# Designing a minibinder for a VOC domain-containing protein

This site on a VOC domain-containing protein from Chloroflexota poses a problem of mixed chemistry. Aromatic rings and a proline-rich loop offer nonpolar surface, while charged side chains of both signs lie nearby. A binder has to cover the former and accommodate the latter.

Target sequence: MRVTMNHTGFVVKDLERSRKFYIDGLGLEELKLFDVQSEELGQIVGYKNARIYASYLVATDGHALEIIEYKDPVTKVSDESVQYERARTGGTHLAFFVEDCHEMWKRLCSMGGTPLNPPVEVLPGMWECYMQDPDGNWIEITSDEKHNNQQFIVRQNVTMP

The starting design is a helical minibinder of 94 residues: SEEVERLLDEMEEVLERMEGADEEEAAELGIEFVRLFRAFMEAVNAARAEIPEGDEEGEREADEALDRARDAMRELWRLGGDMQSVARLAALRR

This is the structural model for those sequences.
Amino acid sequence: MRVTMNHTGFVVKDLERSRKFYIDGLGLEELKLFDVQSEELGQIVGYKNARIYASYLVATDGHALEIIEYKDPVTKVSDESVQYERARTGGTHLAFFVEDCHEMWKRLCSMGGTPLNPPVEVLPGMWECYMQDPDGNWIEITSDEKHNNQQFIVRQNVTMP
Amino acid sequence: SEEVERLLDEMEEVLERMEGADEEEAAELGIEFVRLFRAFMEAVNAARAEIPEGDEEGEREADEALDRARDAMRELWRLGGDMQSVARLAALRR
Repeated sequence: MRVTMNHTGFVVKDLERSRKFYIDGLGLEELKLFDVQSEELGQIVGYKNARIYASYLVATDGHALEIIEYKDPVTKVSDESVQYERARTGGTHLAFFVEDCHEMWKRLCSMGGTPLNPPVEVLPGMWECYMQDPDGNWIEITSDEKHNNQQFIVRQNVTMP
Repeated sequence: SEEVERLLDEMEEVLERMEGADEEEAAELGIEFVRLFRAFMEAVNAARAEIPEGDEEGEREADEALDRARDAMRELWRLGGDMQSVARLAALRR
């Protein structure tokens, strides 16, 4: 059986706000925007007659992020303290490599990102930070100026930014 | 914005008081820092939403506020705090 990773999904309260964050902030490319409602969608997500408004965003390496606003039921906003706690079950995150961690940190903070930490130099020329998007989804931002940290590349044909 | 500047000033004052605090007082000051930081993030995002396109001074002021917040977060860490542990304690104590 072959398995490949297709995309990551984040639930958001306001798709247009999230589209600005990920498109204008992180520079992801929007491949499609859709609004769907069906019995089959309801069965797979567990809500009768579910309706979602969603965007399919692609990074330069082809990995996709799907941001999903539930229109029916309306997206539920989680407790802030639970969302901010990273050391819990369900404390997932999505990591992005960017060219400049410092500039991206400031840009995303100014667009509704909530920082956990400023960029920290974890190896010479490699900077990392965590933040939440406007809906509390965790992201990790990394830059590797010297391209020396190959442990983040699981396949030799994946080009880092 | 005057609210953004006030909140930054208050965060920095809290950090100054943390330097001389005992363990119990430092914990209370850390909770106050997190409350101020959350209010600051709301205020800076609200202020930025009102900046007219092409207003370079407005954009520079927002960027400078974020630089101060970054520095405050680094100082919190130096004083033995962090946003994760302090935010968790503040939420539980509500």

All structures and binding outcomes described here come from computation, and none has been measured. Each variant is built on the best design so far and compared with it.

## 1. R70A

Binder Arg70, in helix 3, rests against target Trp105 and Pro118, with its positive charge close to that of target Lys106. Think of R70A as a predicted upgrade to binding, and it is carried forward.

Ala70 still touches Trp105, and the gain plausibly comes from relieving repulsion with Lys106. Elsewhere, binder Asn45 meets target Ser110 and binder Arg94 pairs with target Glu80, while binder Met83 leaves target Tyr84.

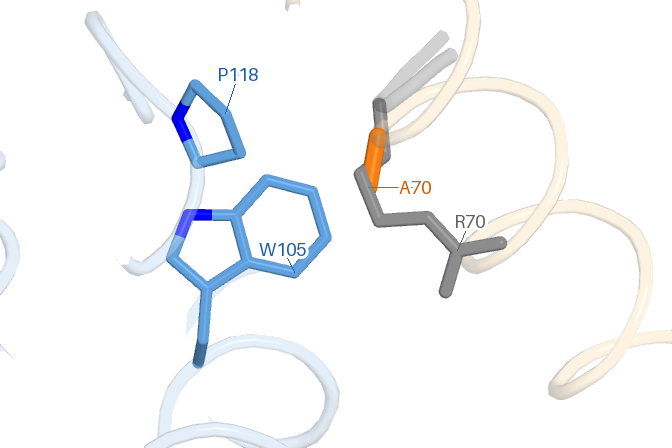
R70A is shown with the old side chain in gray, the new one in orange, and target Trp105 and Pro118 in blue. These views use one predicted model apiece and draw its polar contacts as dashes; the text goes by what most predictions agree on, which may be fewer bonds.

## 2. M73S

Binder Met73, in helix 3, lies across target Trp105 and the loop from Pro115 to Pro118. The M73S variant should, by prediction, bind the target far less tightly than the best design so far, so methionine stays.

No reliable bound arrangement emerges, which leaves the serine's contacts unknown. A short, polar side chain probably cannot cover the largely nonpolar surface that methionine spans.

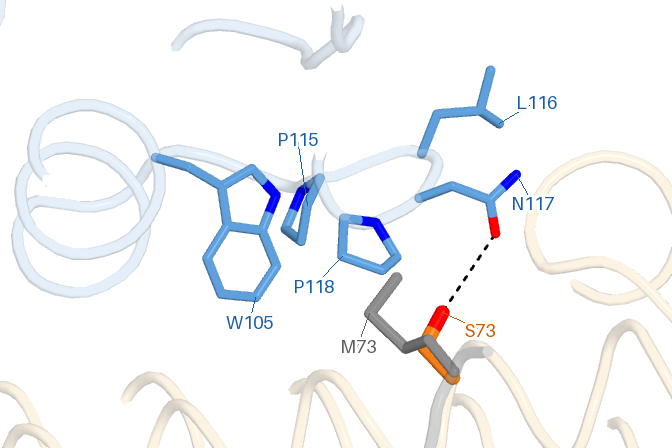
M73S is shown with target Trp105, Pro115, Leu116, Asn117 and Pro118.

## 3. A69L

Binder Ala69, also in helix 3, makes no consistent contact with the target. Were the binder to take on A69L, the predicted result would be a large improvement in binding. The replacement joins R70A.

Leu69 reaches target Trp105 and likely buries ring surface that alanine is too short to cover. Binder Met73 gives up its own contact with that ring. In helix 2, binder Phe37 gains target Thr114, and binder Asn45 hydrogen-bonds to the backbone of target Gly112.

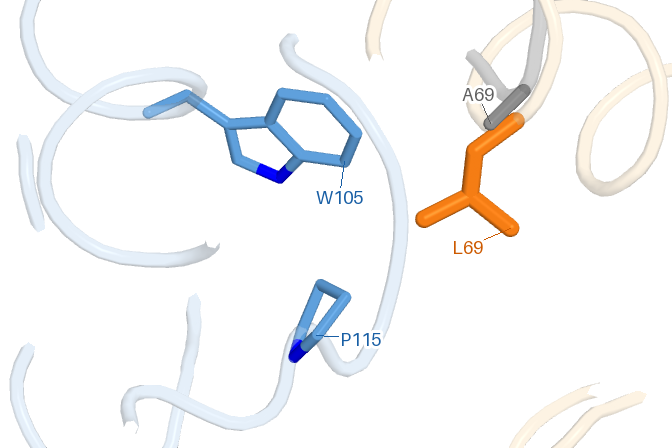
A69L is shown beside target Trp105 and Pro115.

## 4. L69Y

Binder Leu69 sits against target Trp105, and L69Y puts an aromatic ring in its place. The variant is expected to bind far less avidly than the best design so far, and leucine is retained.

Tyr69 contacts target Pro115 instead of Trp105, while binder Met73 picks up target Leu116. The larger, more rigid side chain seems unable to fit where leucine does, and the new contacts apparently do not compensate.

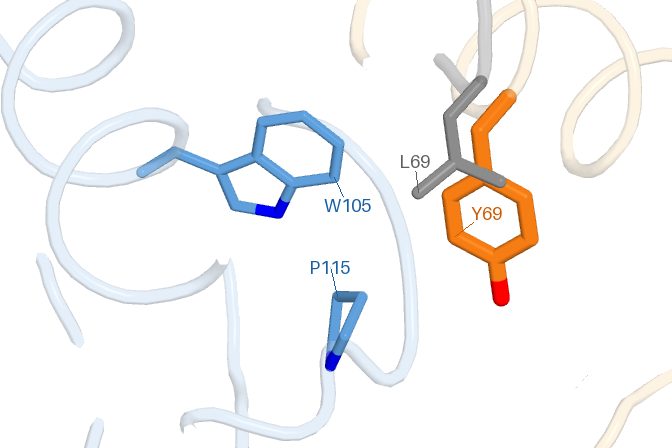
L69Y is shown with target Trp105 and Pro115.

## 5. R88H

Binder Arg88, in helix 4, forms a salt bridge with target Glu85. Basically, R88H leaves predicted binding about where it is, and the replacement is not adopted.

His88 only grazes target Ser81 and Glu85, and binder Gln84 loses contact with target Arg86. The salt bridge may be worth little overall, as is common when water can solvate both partners.

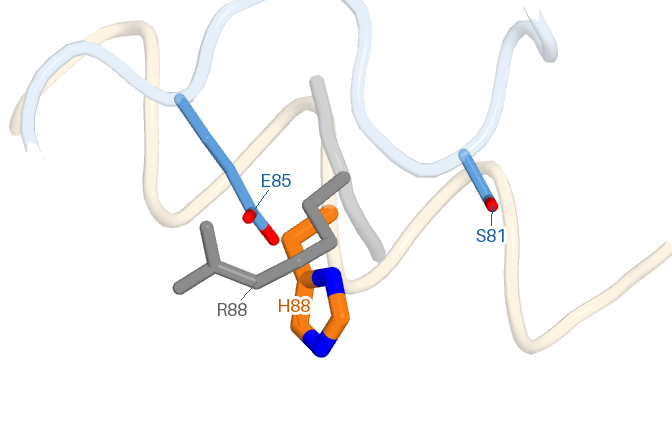
R88H is shown near target Ser81 and Glu85.

## 6. L69I

L69I exchanges binder Leu69, which leans on target Trp105, for its isomer. For this replacement, the computed binding verdict is unfavorable, and Leu69 stays.

Ile69 hardly reaches the tryptophan. Since the two side chains share size and nonpolar character, shape is the likely cause: isoleucine branches next to the backbone and places less bulk toward the target.

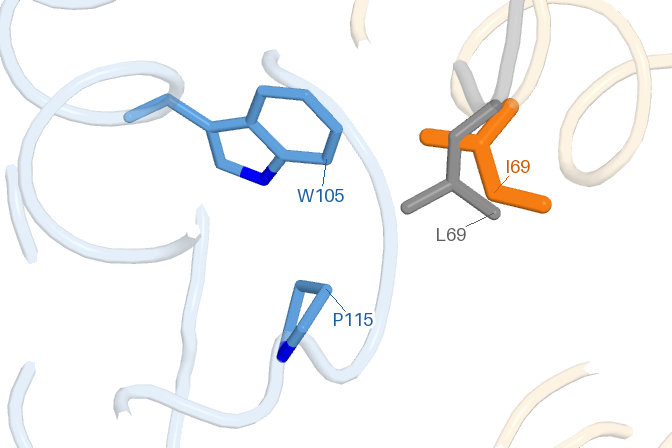
L69I is shown alongside target Trp105 and Pro115.

## 7. M73V

In the best design so far, binder Met73 contacts target Pro115 and Pro118. Think of M73V as a large downgrade to modelled binding, and it is set aside.

Val73 touches target Asn117 and Pro118 but misses Pro115, and binder Arg38 gains a hydrogen bond to target Gln83. Together with the serine result, this suggests that nonpolar character alone is insufficient and that the position needs methionine's length and flexibility.

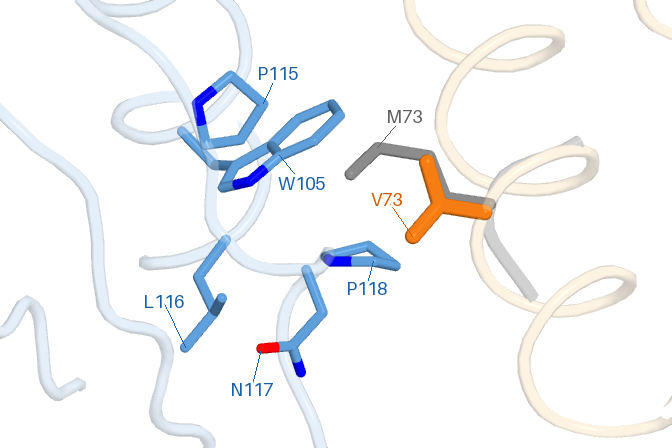
M73V is shown with target Trp105 and the stretch from Pro115 to Pro118.

## 8. R38K

Binder Arg38, in helix 2, makes a salt bridge with target Glu80. The R38K variant is predicted to bind about as well as the best design so far, which keeps its arginine.

Lys38 forms the same bridge, so either positive side chain appears adequate. Because both carry the charge, this comparison cannot show how much the bridge itself matters.

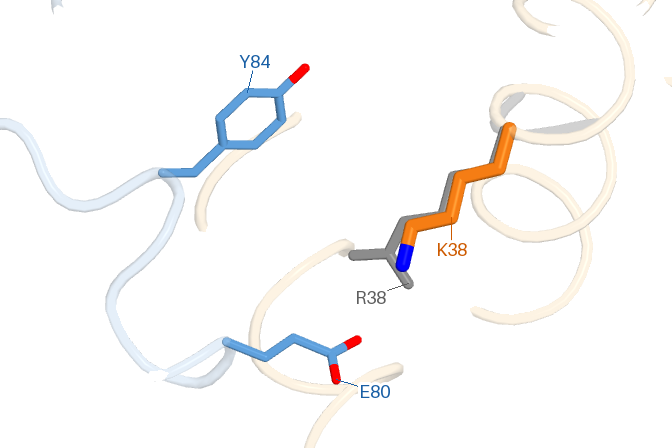
R38K is shown with target Glu80 and Tyr84.

## 9. D67W

Binder Asp67, in helix 3, pairs its negative charge with target Lys106. Were the binder to take on D67W, the expected result would be a loss of binding strength, so aspartate remains.

Trp67 lies against target His102, Trp105 and Lys106, but the salt bridge is gone and binder Leu69 no longer engages Trp105. Either loss could account for the outcome. A bulky side chain can add contacts while disturbing more useful ones nearby.

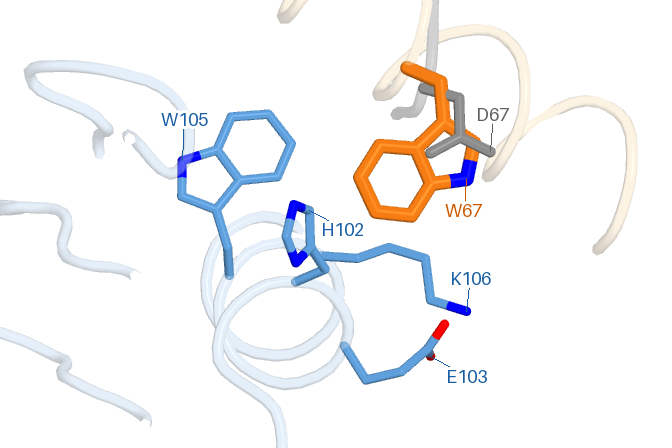
D67W is shown with target His102, Glu103, Trp105 and Lys106.

## 10. L69N

L69N places a polar amide where binder Leu69 meets target Trp105. In the model, this variant is likely to bind far less avidly than the best design so far, and it is dropped.

Asn69 makes only glancing contact with the ring, and binder Asn45 loses its hydrogen bond to the backbone of target Gly112. Burying an amide without a partner is also costly. Alanine, tyrosine, isoleucine and asparagine all lack leucine's close fit against Trp105, which is the simplest explanation for the series.

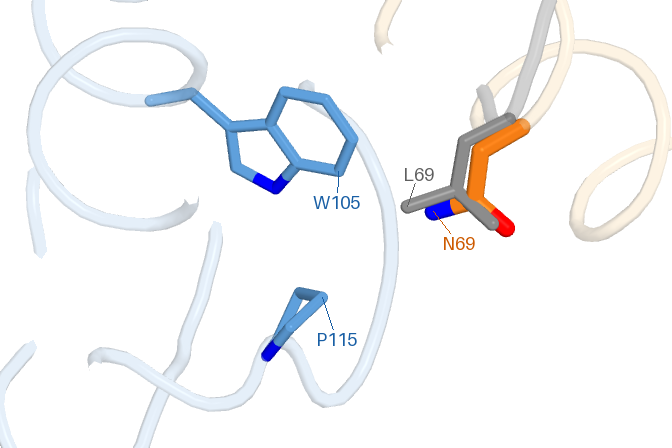
L69N is shown next to target Trp105 and Pro115.

## 11. R94S

Binder Arg94, at the end of the chain beyond helix 4, forms a salt bridge with target Glu80. Basically, R94S pushes computed binding neither up nor down, and Arg94 is kept.

Ser94 has no lasting contact with the target. Chain ends are often mobile, which may be why this bridge contributes so little.

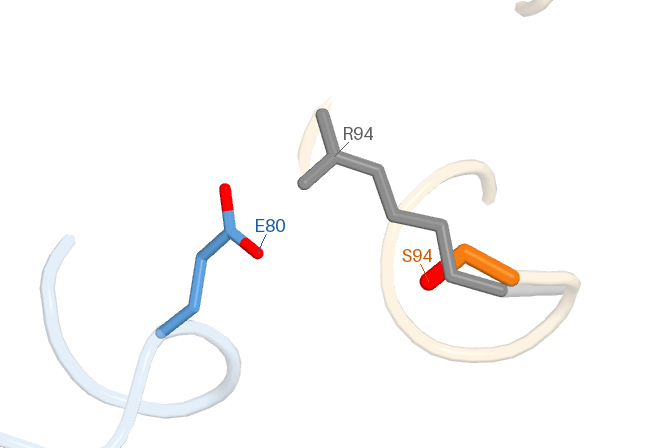
R94S is shown with target Glu80.

## 12. R88Y

R88Y substitutes an aromatic side chain for binder Arg88, the salt-bridge partner of target Glu85. Here the predicted binding verdict is neutral, and the best design so far is unchanged.

Tyr88 just brushes target Ser81. Binder Met83 regains target Tyr84, while binder Gln84 loses target Arg86. As with histidine, the bridge seems dispensable, and the ring finds no close fit of its own.

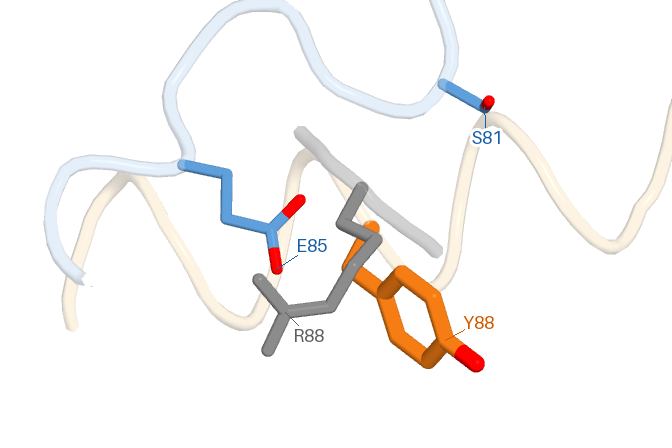
R88Y is shown beside target Ser81 and Glu85.

## 13. R48A

Binder Arg48, in helix 2, rests on target Ser110 without forming a salt bridge to the target. Think of R48A as an upgrade to predicted binding. It is carried forward with R70A and A69L.

Ala48 scarcely touches Ser110. Farther away, binder Met83 meets target Tyr84 and binder Gln84 meets target Glu85, while the bridge from binder Arg94 to target Glu80 disappears. Removing a bulky charged group may let the binder settle better, though the local contacts do not explain the gain.

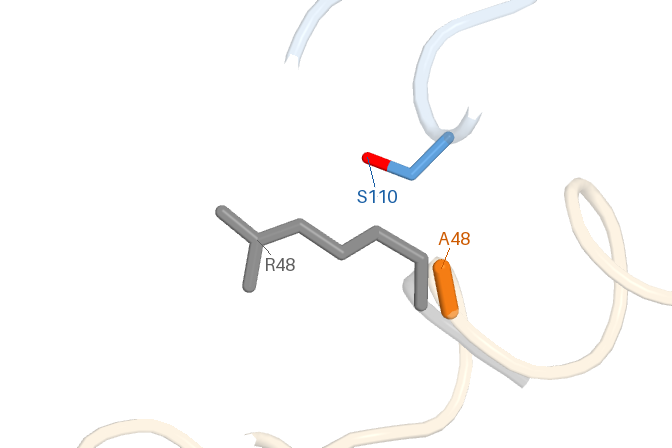
R48A is shown with target Ser110.

## 14. M83W

Binder Met83, in helix 4, now lies against target Tyr84. The M83W variant should bind less tightly than the best design so far, according to the prediction, so Met83 stays.

Trp83 contacts target Leu116 instead, and binder Gln84 loses target Glu85. The contact between Met83 and Tyr84 comes and goes in other variants, so its loss alone is a weak explanation. The large ring may also disturb how helix 4 sits.

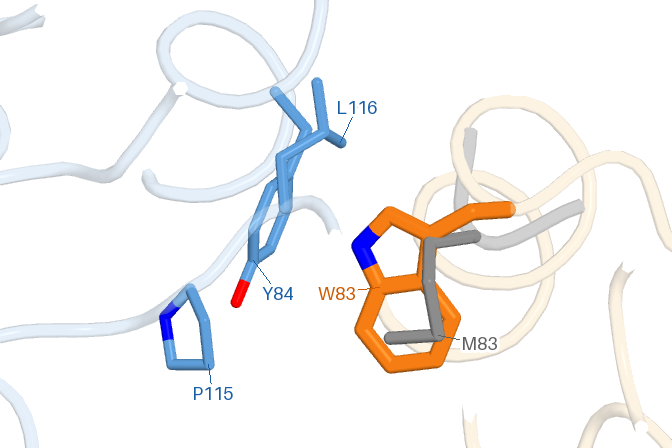
M83W is shown with target Tyr84, Pro115 and Leu116.

## 15. N45Y

Binder Asn45, in helix 2, now only skims target Ser110, Met111 and Gly112. Were the binder to take on N45Y, modelled binding would be essentially unchanged, and the replacement is not kept.

Tyr45 settles against Met111 and Gly112. The closer contact brings no evident benefit, perhaps because this position lies at the rim of the interface.

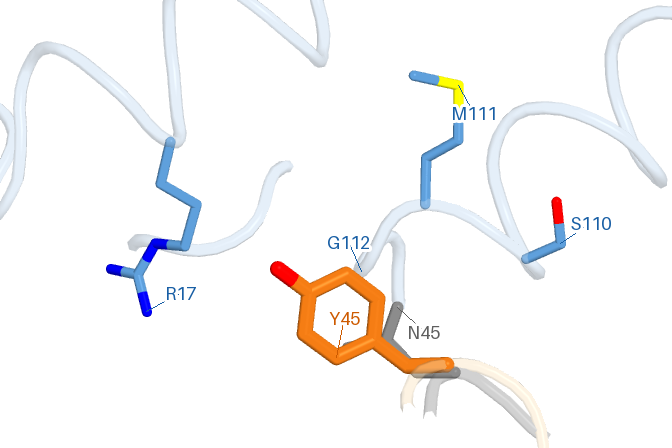
N45Y is shown with target Arg17, Ser110, Met111 and Gly112.

## The resulting design and what the target wants

The best design overall is R48A/A69L/R70A, which is predicted to bind far better than the start and has a confidently modelled interface.

Final sequence: SEEVERLLDEMEEVLERMEGADEEEAAELGIEFVRLFRAFMEAVNAAAAEIPEGDEEGEREADEALDRLADAMRELWRLGGDMQSVARLAALRR

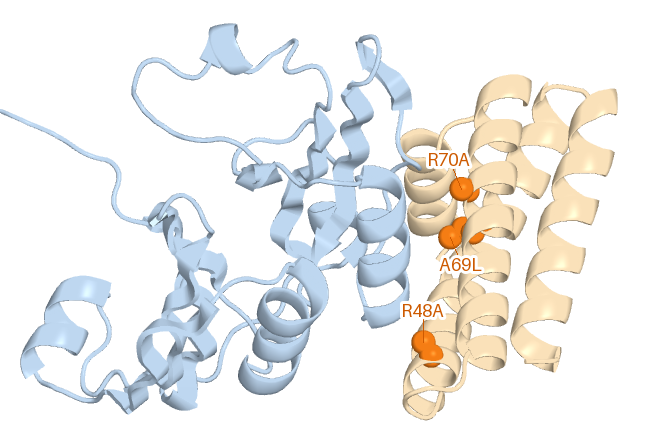
The final complex is shown with the target in pale blue, the binder in pale orange, and the R48A/A69L/R70A side chains as orange spheres.

The predictions favor a closely fitted nonpolar core, built from binder helix 3, over target Trp105, Pro115 and Pro118. Among the side chains tried, binder position 69 needs leucine against the tryptophan, and position 73 needs methionine to span the prolines. Alanine is preferred to arginine at binder position 70, near target Lys106, and at position 48, beside target Ser110.

Around this core, the models favor binder Asp67 opposite target Lys106 and binder Met83 on target Tyr84, each over tryptophan. Binder Phe37, Met41, Asp63, Leu66, Gln84 and Ala87 also line the interface, but their importance is untested. Binder positions 38, 45, 88 and 94 tolerate the replacements tried, with no predicted gain.

On these predictions, a binder should avoid short or beta-branched side chains at positions 69 and 73, polar or aromatic ones at 69, large rings at 67 and 83, and positive charge beside target Lys106.